Mutations in a nanobody modelled against the CapF C-terminal domain-containing protein

The target was the bacterial capsular polysaccharide assembling protein CapF C-terminal domain-containing protein, modelled with this sequence: MKLTKIKCTQQDQRGSITDIIEQLEFNGATMIYSKAGSIRGNHYHKQSIQHIYVLEGKMISRSKKIDEEMVEVVVGKGDLISHDHYEAHMFEAIEDTTFLVLSAGLRTGRDYEKDTYRLKVPIAQYN

The starting nanobody, numbered sequentially and not by an antibody scheme, was: DVQLVESGGGLVQPGGSLRLSCAASESIAGINILAWYRQGPGEQRELVAVIELNGEAHYADSVKGRFTISRDNAKNMVYLLMSNLRPEDTAVYYCNRNSPDPWGQGTQVTVSS

This is the structural model for those sequences.
């Protein structure tokens, strides 16, 4: 996984502007709310890539690329996670967490579900 | 590969304190995330506290300000210091890196009202 800590790009008396992603073409944007302790994912995509921006809360992000070690990190507000093709991923919420998913490279809806390949074994059990 | 054995549970009065211990069979110095979970009678398991390799700790809202997670990489130990205990903290407590399986036997904490 690629983790980017997104910083405010402009700030003044009116508030702030934060550029999350630049020069991205994407086919879908999904807002997800996960209650504390909930688990999502444990799957990968062959044709799609995903960018996940955490709006509020904290969660454990786990991912595994083919023939690489499992990677785990705590992510929170202002963190951007990027997953490649064939990168298995899952999230476990530590607290109530809201995050935005931007899907690039493949169309959304029924085709996204057809491009979702679920693992039989939880990612956290890989060495 | 790493076996985690929980201990230190017991019976405690409301408002009391208790320290749980988790002994690892191998070095934990290479483990980025270790956690405590709990499961009350007839309830689903819930994540309680998380400790990163760098020592940064994170807590479920239900225990913030009352519980403290720590790790001692040299001793291969993870701890949960529980303060101001409440009856709703009654559960079997588990130390784990891999959710949901395999789980240790856990350690029972009972807070009598």
């Amino acid at each position: 996984m690629k983790l980017t800590k997104i910083k405010c790009t402009q700030q003044d008396q009116r508030g702030s502007i934060t550029d999350i992603i630049e020069q991205l073409e994407f086919n879908g944007a999904t807002m997800i709310y996960s209650k504390a302790g909930s688990i999502r994912g444990n799957h990968y995509h062959k044709q799609s890539i995903q960018h996940i921006y955490v709006l509020e809360g904290k969660m454990i992000s786990r991912s595994k690329k083919i023939d690489e070690e499992m990677v785990e990190v705590v992510v929170g507000k202002g963190d951007l996670i990027s997953h490649d093709h064939y990168e298995a991923h899952m999230f476990e919420a530590i607290e109530d967490t809201t995050f935005l998913v931007l899907s690039a490279g493949l169309r959304t809806g029924r085709d996204y579900e057809k491009d979702t390949y679920r693992l039989k074994v939880p990612i956290a059990q890989y060495n | 590969d790493v076996q985690l054995v929980e201990s230190g549970g017991g019976l405690v009065q409301p408002g009391g304190s208790l320290r749980l211990s988790c002994a690892a069979s191998e070095s934990i110095a290479g483990i980025n995330i270790l956690a405590w979970y709990r499961q009350g009678p007839g309830e689903q398991r819930e994540l309680v506290a998380v400790i990163e390799l760098n020592g940064e700790a994170h807590y479920a809202d239900s225990v913030k300000g009352r519980f403290t997670i720590s790790r001692d990489n040299a001793k291969n130990m993870v701890y949960l210091l529980m303060s101001n205990l409440r009856p709703e903290d009654t559960a079997v407590y588990y130390c784990n890196r891999n959710s949901p399986d395999p789980w240790g036997q856990g350690t029972q904490v009972t807070v009598s009202s």

Every structure and outcome below reflects how a computational model saw the interface, and none was measured in a laboratory.

The first trial made the mutation N32K in CDR1 of the nanobody. The starting design had no reliable placement on the target, so no contacts could be assigned to N32. The variant underperformed in silico and was dropped. It could not be placed with confidence either, which left the result without a structural explanation.

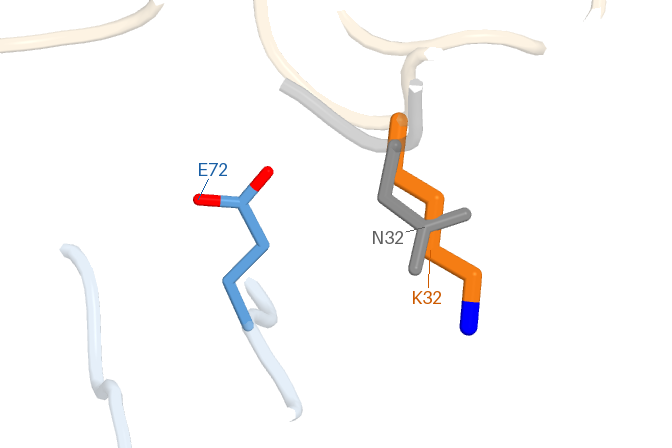
The nanobody mutation N32K with target E72, showing the old side chain in gray, the new one in orange and the target residue in blue. Each close-up shows one of several predicted models, with close polar atoms joined by dashes; the text follows the consensus of the predictions, so the two can differ.

The second trial, N32D, gave the same asparagine, still without known partners, a negative charge. Predicted binding was weaker than for the starting sequence, which remained the working design. The pose was again uncertain. Neither charge had helped here, but there were no contacts to show why.

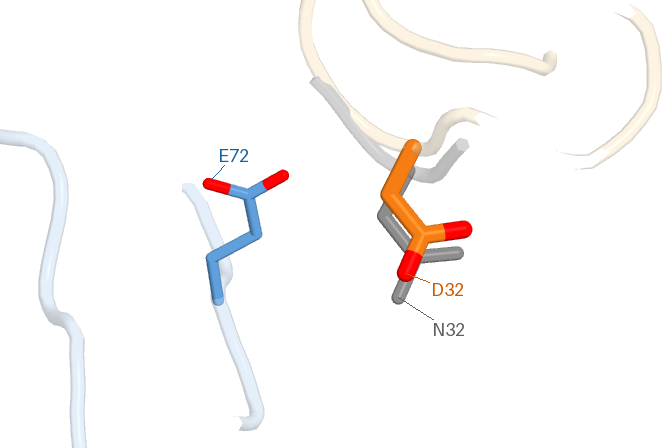
Nanobody N32D, shown with target E72.

The third trial turned to CDR3 with P102Y, replacing a proline whose contacts were likewise undefined. This mutation was predicted to be advantageous and entered the working design. The nanobody now had a credible pose, although Y102 made no consistent contact with the target. The benefit may have been indirect, since removing a proline frees the backbone and could have let the loop settle differently.

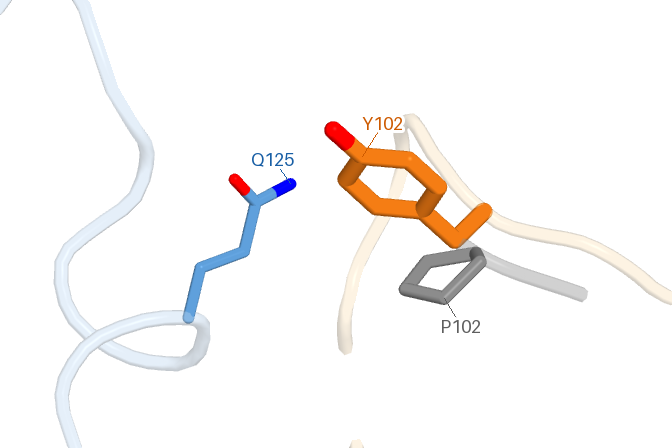
Nanobody P102Y, shown with target Q125.

In the fourth trial, P100Y replaced a CDR3 proline that rested against target P122. Predicted affinity was lower than that of the working design, and the mutation was not kept. The variant had no dependable pose, so its contacts could not reveal why tyrosine was poorly accommodated in this loop.

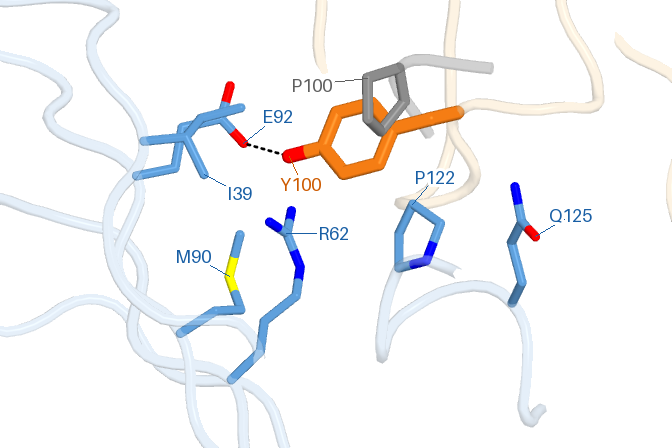
Nanobody P100Y, shown with target I39, R62, M90, E92, P122 and Q125.

The fifth trial, N32Q, lengthened the CDR1 asparagine, which in the working design lay against target E72. The change was predicted to be tolerated, with no clear gain, and N32 stayed. Glutamine also lay against E72, and nanobody N98 picked up a packing contact with target E92. Either neutral amide apparently served at position 32.

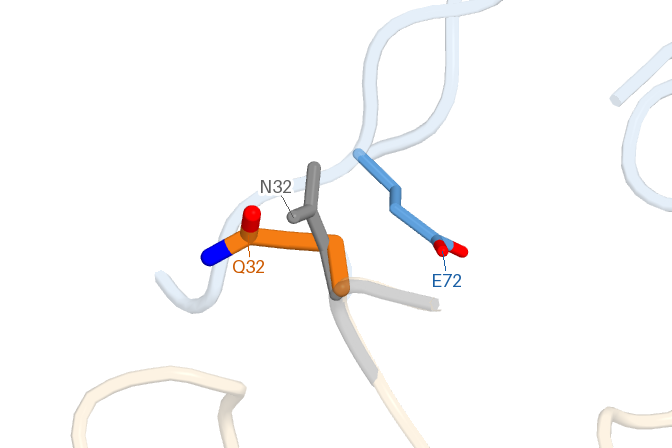
Nanobody N32Q, shown with target E72.

The sixth trial made H58A in CDR2. The histidine had formed a hydrogen bond with target K58 and fitted against target K58, V74 and I94. Predicted binding became much weaker, and the working design was unchanged. The variant could no longer be positioned reliably, probably because a methyl group can neither form that hydrogen bond nor cover the hydrophobic surface beneath the ring.

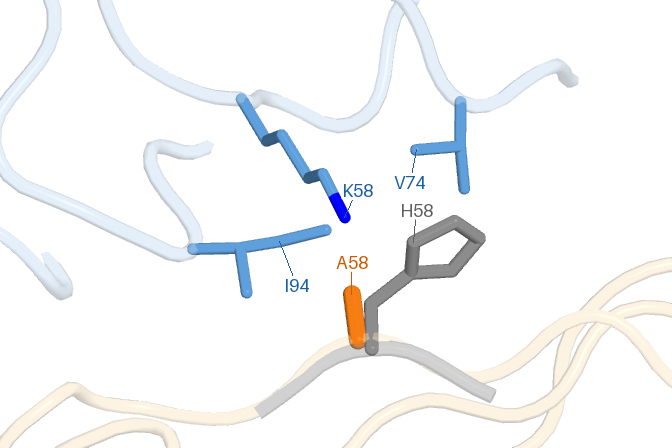
Nanobody H58A laid onto the earlier design's pose, with target K58, V74 and I94.

In the seventh trial, R97P replaced a CDR3 arginine that formed a salt bridge with target E72. Predicted affinity was about the same, and the arginine was retained. Proline had no persistent partner on the target, while nanobody N98 gained a hydrogen bond to target R62. Either the new bond offset the loss, or the salt bridge contributed little in this design.

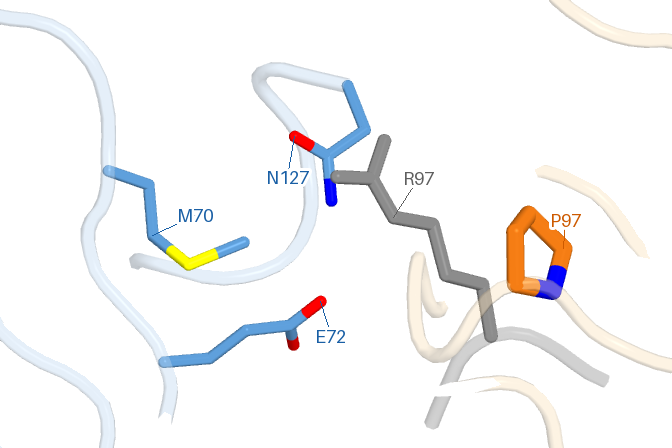
Nanobody R97P, shown with target M70, E72 and N127.

The eighth trial, V50Y, altered a CDR2 valine that sat against target I60 and I94. The variant underperformed by a wide margin in silico and was discarded. No trustworthy pose remained. A small branched side chain suits a pair of isoleucines, and the much larger tyrosine, with its polar hydroxyl, probably did not fit between the two surfaces.

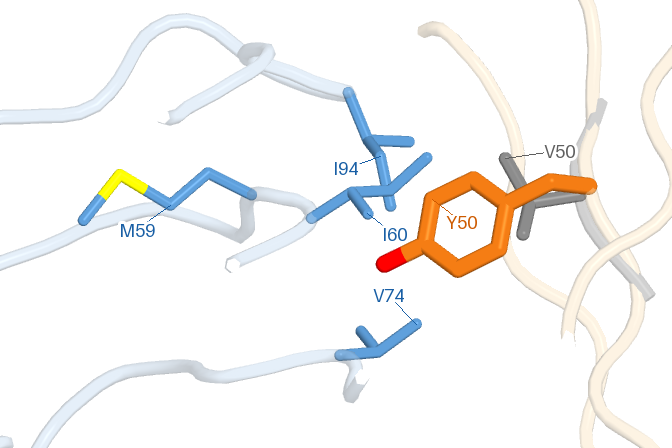
Nanobody V50Y laid onto the earlier design's pose, with target M59, I60, V74 and I94.

The ninth trial, N98G, removed a CDR3 side chain that was hydrogen-bonded to target E92. The mutation was expected to enhance affinity, and it joined P102Y in the working design. Glycine only grazed target R62 and A124, so new contacts did not account for the gain. It may have relieved crowding or allowed a backbone turn that was worth more than the lost bond.

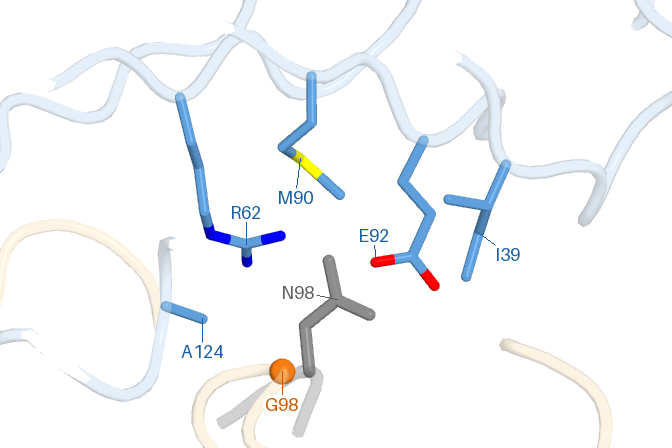
Nanobody N98G, shown with target I39, R62, M90, E92 and A124.

The tenth trial made I33L in CDR1. The isoleucine had nestled against target I60, E72 and V73, with a backbone hydrogen bond to E72. Predicted binding was weaker, so I33 stayed. Leucine preserved the hydrogen bond and the contacts with I60 and E72 but touched target V74 in place of V73, and nanobody D101 gained a contact with target P122. Because the two side chains are isomers, the result suggested that shape mattered here as well as hydrophobicity.

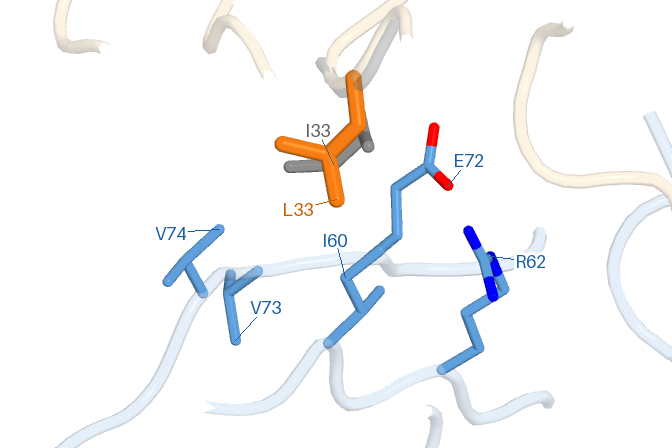
Nanobody I33L, shown with target I60, R62, E72, V73 and V74.

In the eleventh trial, I33R put a long, positively charged side chain where the same isoleucine met target I60, E72 and V73. It was predicted to be severely damaging and was not carried forward. The nanobody lost its well-defined placement. Although the acidic E72 was nearby, any attraction evidently failed to make up for the loss of compact nonpolar packing.

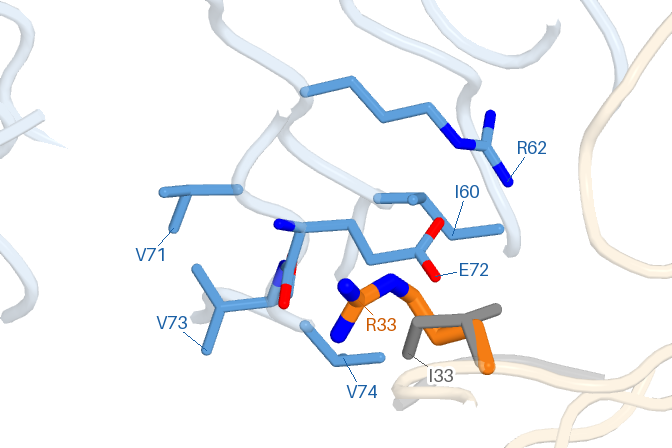
Nanobody I33R laid onto the earlier design's pose, with target I60, R62, V71, E72, V73 and V74.

The twelfth trial, H58F, exchanged one ring for another at the CDR2 position that touched target V74 and I94 and hydrogen-bonded to target K58. Predicted affinity was far lower, and histidine was kept. As with alanine, no reliable pose emerged. An aromatic ring alone was therefore insufficient, and the site probably depended on the ring nitrogens of histidine, its particular size, or both.

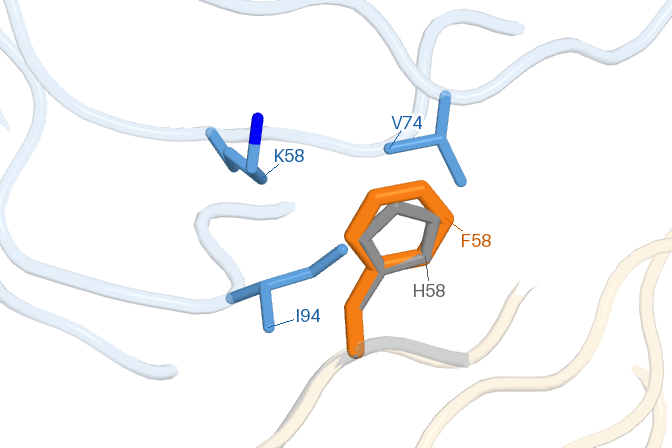
Nanobody H58F, shown with target K58, V74 and I94.

The thirteenth trial made P100Y in the working design that now carried N98G and P102Y, where the proline still rested on target P122. The variant greatly outperformed that design in silico and replaced it. Y100 lay against target I39, M90 and E92 and formed hydrogen bonds with target R62 and E92, a mixed site well suited to a nonpolar ring bearing a hydroxyl. Nanobody D101 took up contact with target P122, while nanobody Y102 lost a contact that it had by then made with target Q125.

The same mutation had lowered predicted affinity in the fourth trial, and the two backgrounds differed only by N98G. The benefit of tyrosine thus depended on the change at position 98. A plausible reason was that N98 had itself engaged target E92, and that glycine vacated this site or let the loop bend enough for tyrosine to reach it.

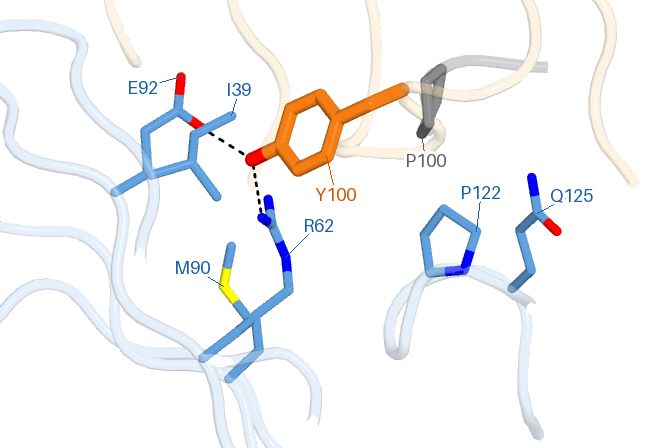
Nanobody P100Y, shown with target I39, R62, M90, E92, P122 and Q125.

In the fourteenth trial, S99T added a methyl group to a CDR3 serine that touched target Q125. The mutation was expected to reduce affinity sharply, and serine remained. Threonine made only glancing contact with target R62, P122 and A124, and the neighbouring nanobody Y100 lost its hydrogen bond to R62 and its packing against target E92. Branching close to the backbone probably shifted the loop and partly unseated the tyrosine.

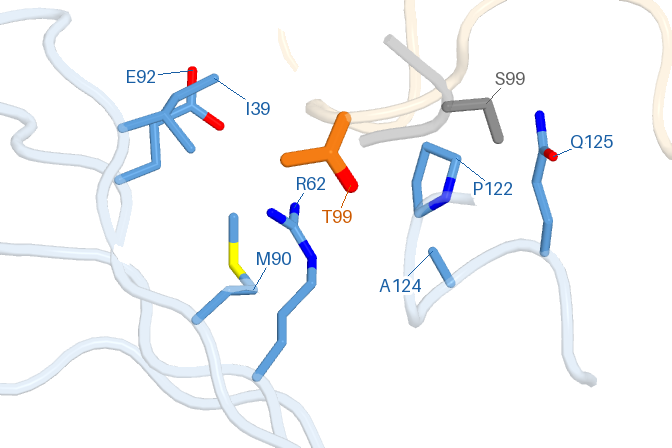
Nanobody S99T, shown with target I39, R62, M90, E92, P122, A124 and Q125.

The fifteenth trial, D101A, trimmed the CDR3 aspartate that lay against target P122. Predicted binding was much weaker, and the mutation was set aside. Alanine touched target Q125 instead, while nanobody S99 lost its contact with Q125 and nanobody R97 lost its salt bridge to target E72. Since R97P had earlier removed that bridge at no clear cost, a wider rearrangement of the loop seemed a likelier cause than the broken bridge alone.

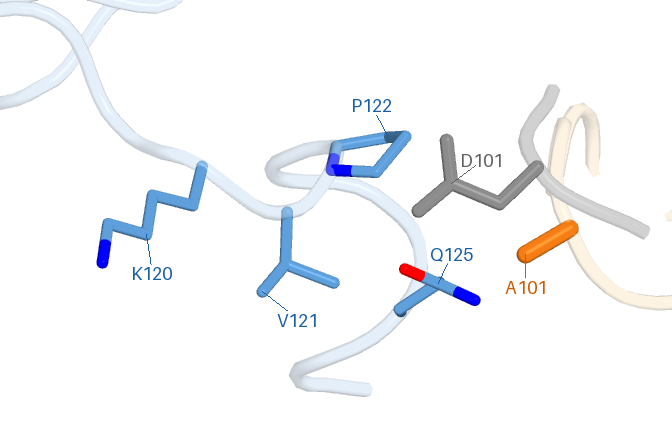
Nanobody D101A, shown with target K120, V121, P122 and Q125.

The sixteenth trial, G98R, replaced the glycine that lightly brushed target R62, P122 and A124. The variant fell far below the working design in predicted affinity and was not adopted. Arginine packed against target A124 and hydrogen-bonded to its backbone, and nanobody S99 gained a hydrogen bond to target E92. However, nanobody N32 lost its backbone hydrogen bond to target E72, and nanobody R97 lost both its backbone hydrogen bond to target R62 and its salt bridge with E72. The bulky side chain seemed to have made its own contacts by displacing more valuable ones.

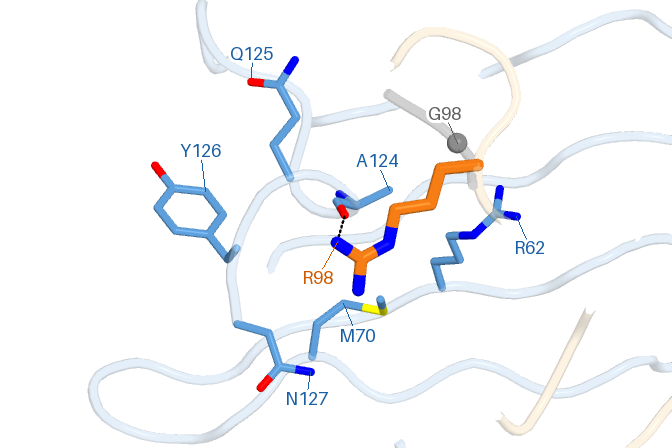
Nanobody G98R, shown with target R62, M70, A124, Q125, Y126 and N127.

The best design overall carried N98G, P100Y and P102Y, all in CDR3. It far outperformed the starting nanobody in silico and had a confidently predicted interface. Its sequence was: DVQLVESGGGLVQPGGSLRLSCAASESIAGINILAWYRQGPGEQRELVAVIELNGEAHYADSVKGRFTISRDNAKNMVYLLMSNLRPEDTAVYYCNRGSYDYWGQGTQVTVSS

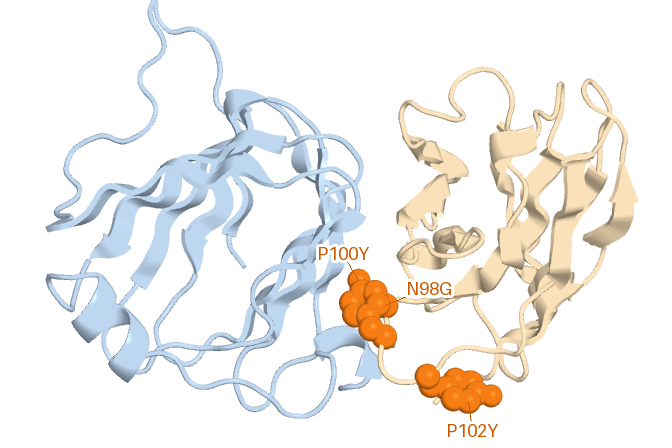
The whole final complex, with the target in pale blue, the nanobody in pale orange and the side chains that differ from the start as orange spheres.

Taken together, the predictions favored a binder that covered the target's hydrophobic I60, V73, V74 and I94 with closely fitting side chains. On the nanobody these were isoleucine at 33, a small valine at 50 and histidine at 58, which also hydrogen-bonded to target K58. A neutral amide suited position 32, and the backbones of residues 32 and 33 bonded to target E72. Other nanobody residues took part but were never varied: Y37 hydrogen-bonded to target E92, L47 lay against target E92 and I94, and E52 touched target V74. Nanobody K64 formed a salt bridge with target E95, which also lay close to the like charge of nanobody D61.

In CDR3, the predictions favored glycine at 98 paired with tyrosine at 100, which reached the mixed site formed by target I39, R62, M90 and E92. Serine at 99 and aspartate at 101 met the target's C-terminal segment and appeared to support this arrangement, while tyrosine was preferred to proline at 102 without a lasting contact of its own. Nanobody R97 engaged target R62, E72 and A124, although it had been replaceable in an earlier design. The changes disfavored were added bulk at 50 or 98, leucine or arginine at 33, alanine or phenylalanine at 58, branching at 99, alanine at 101 and, at least in the starting design, either charge at 32.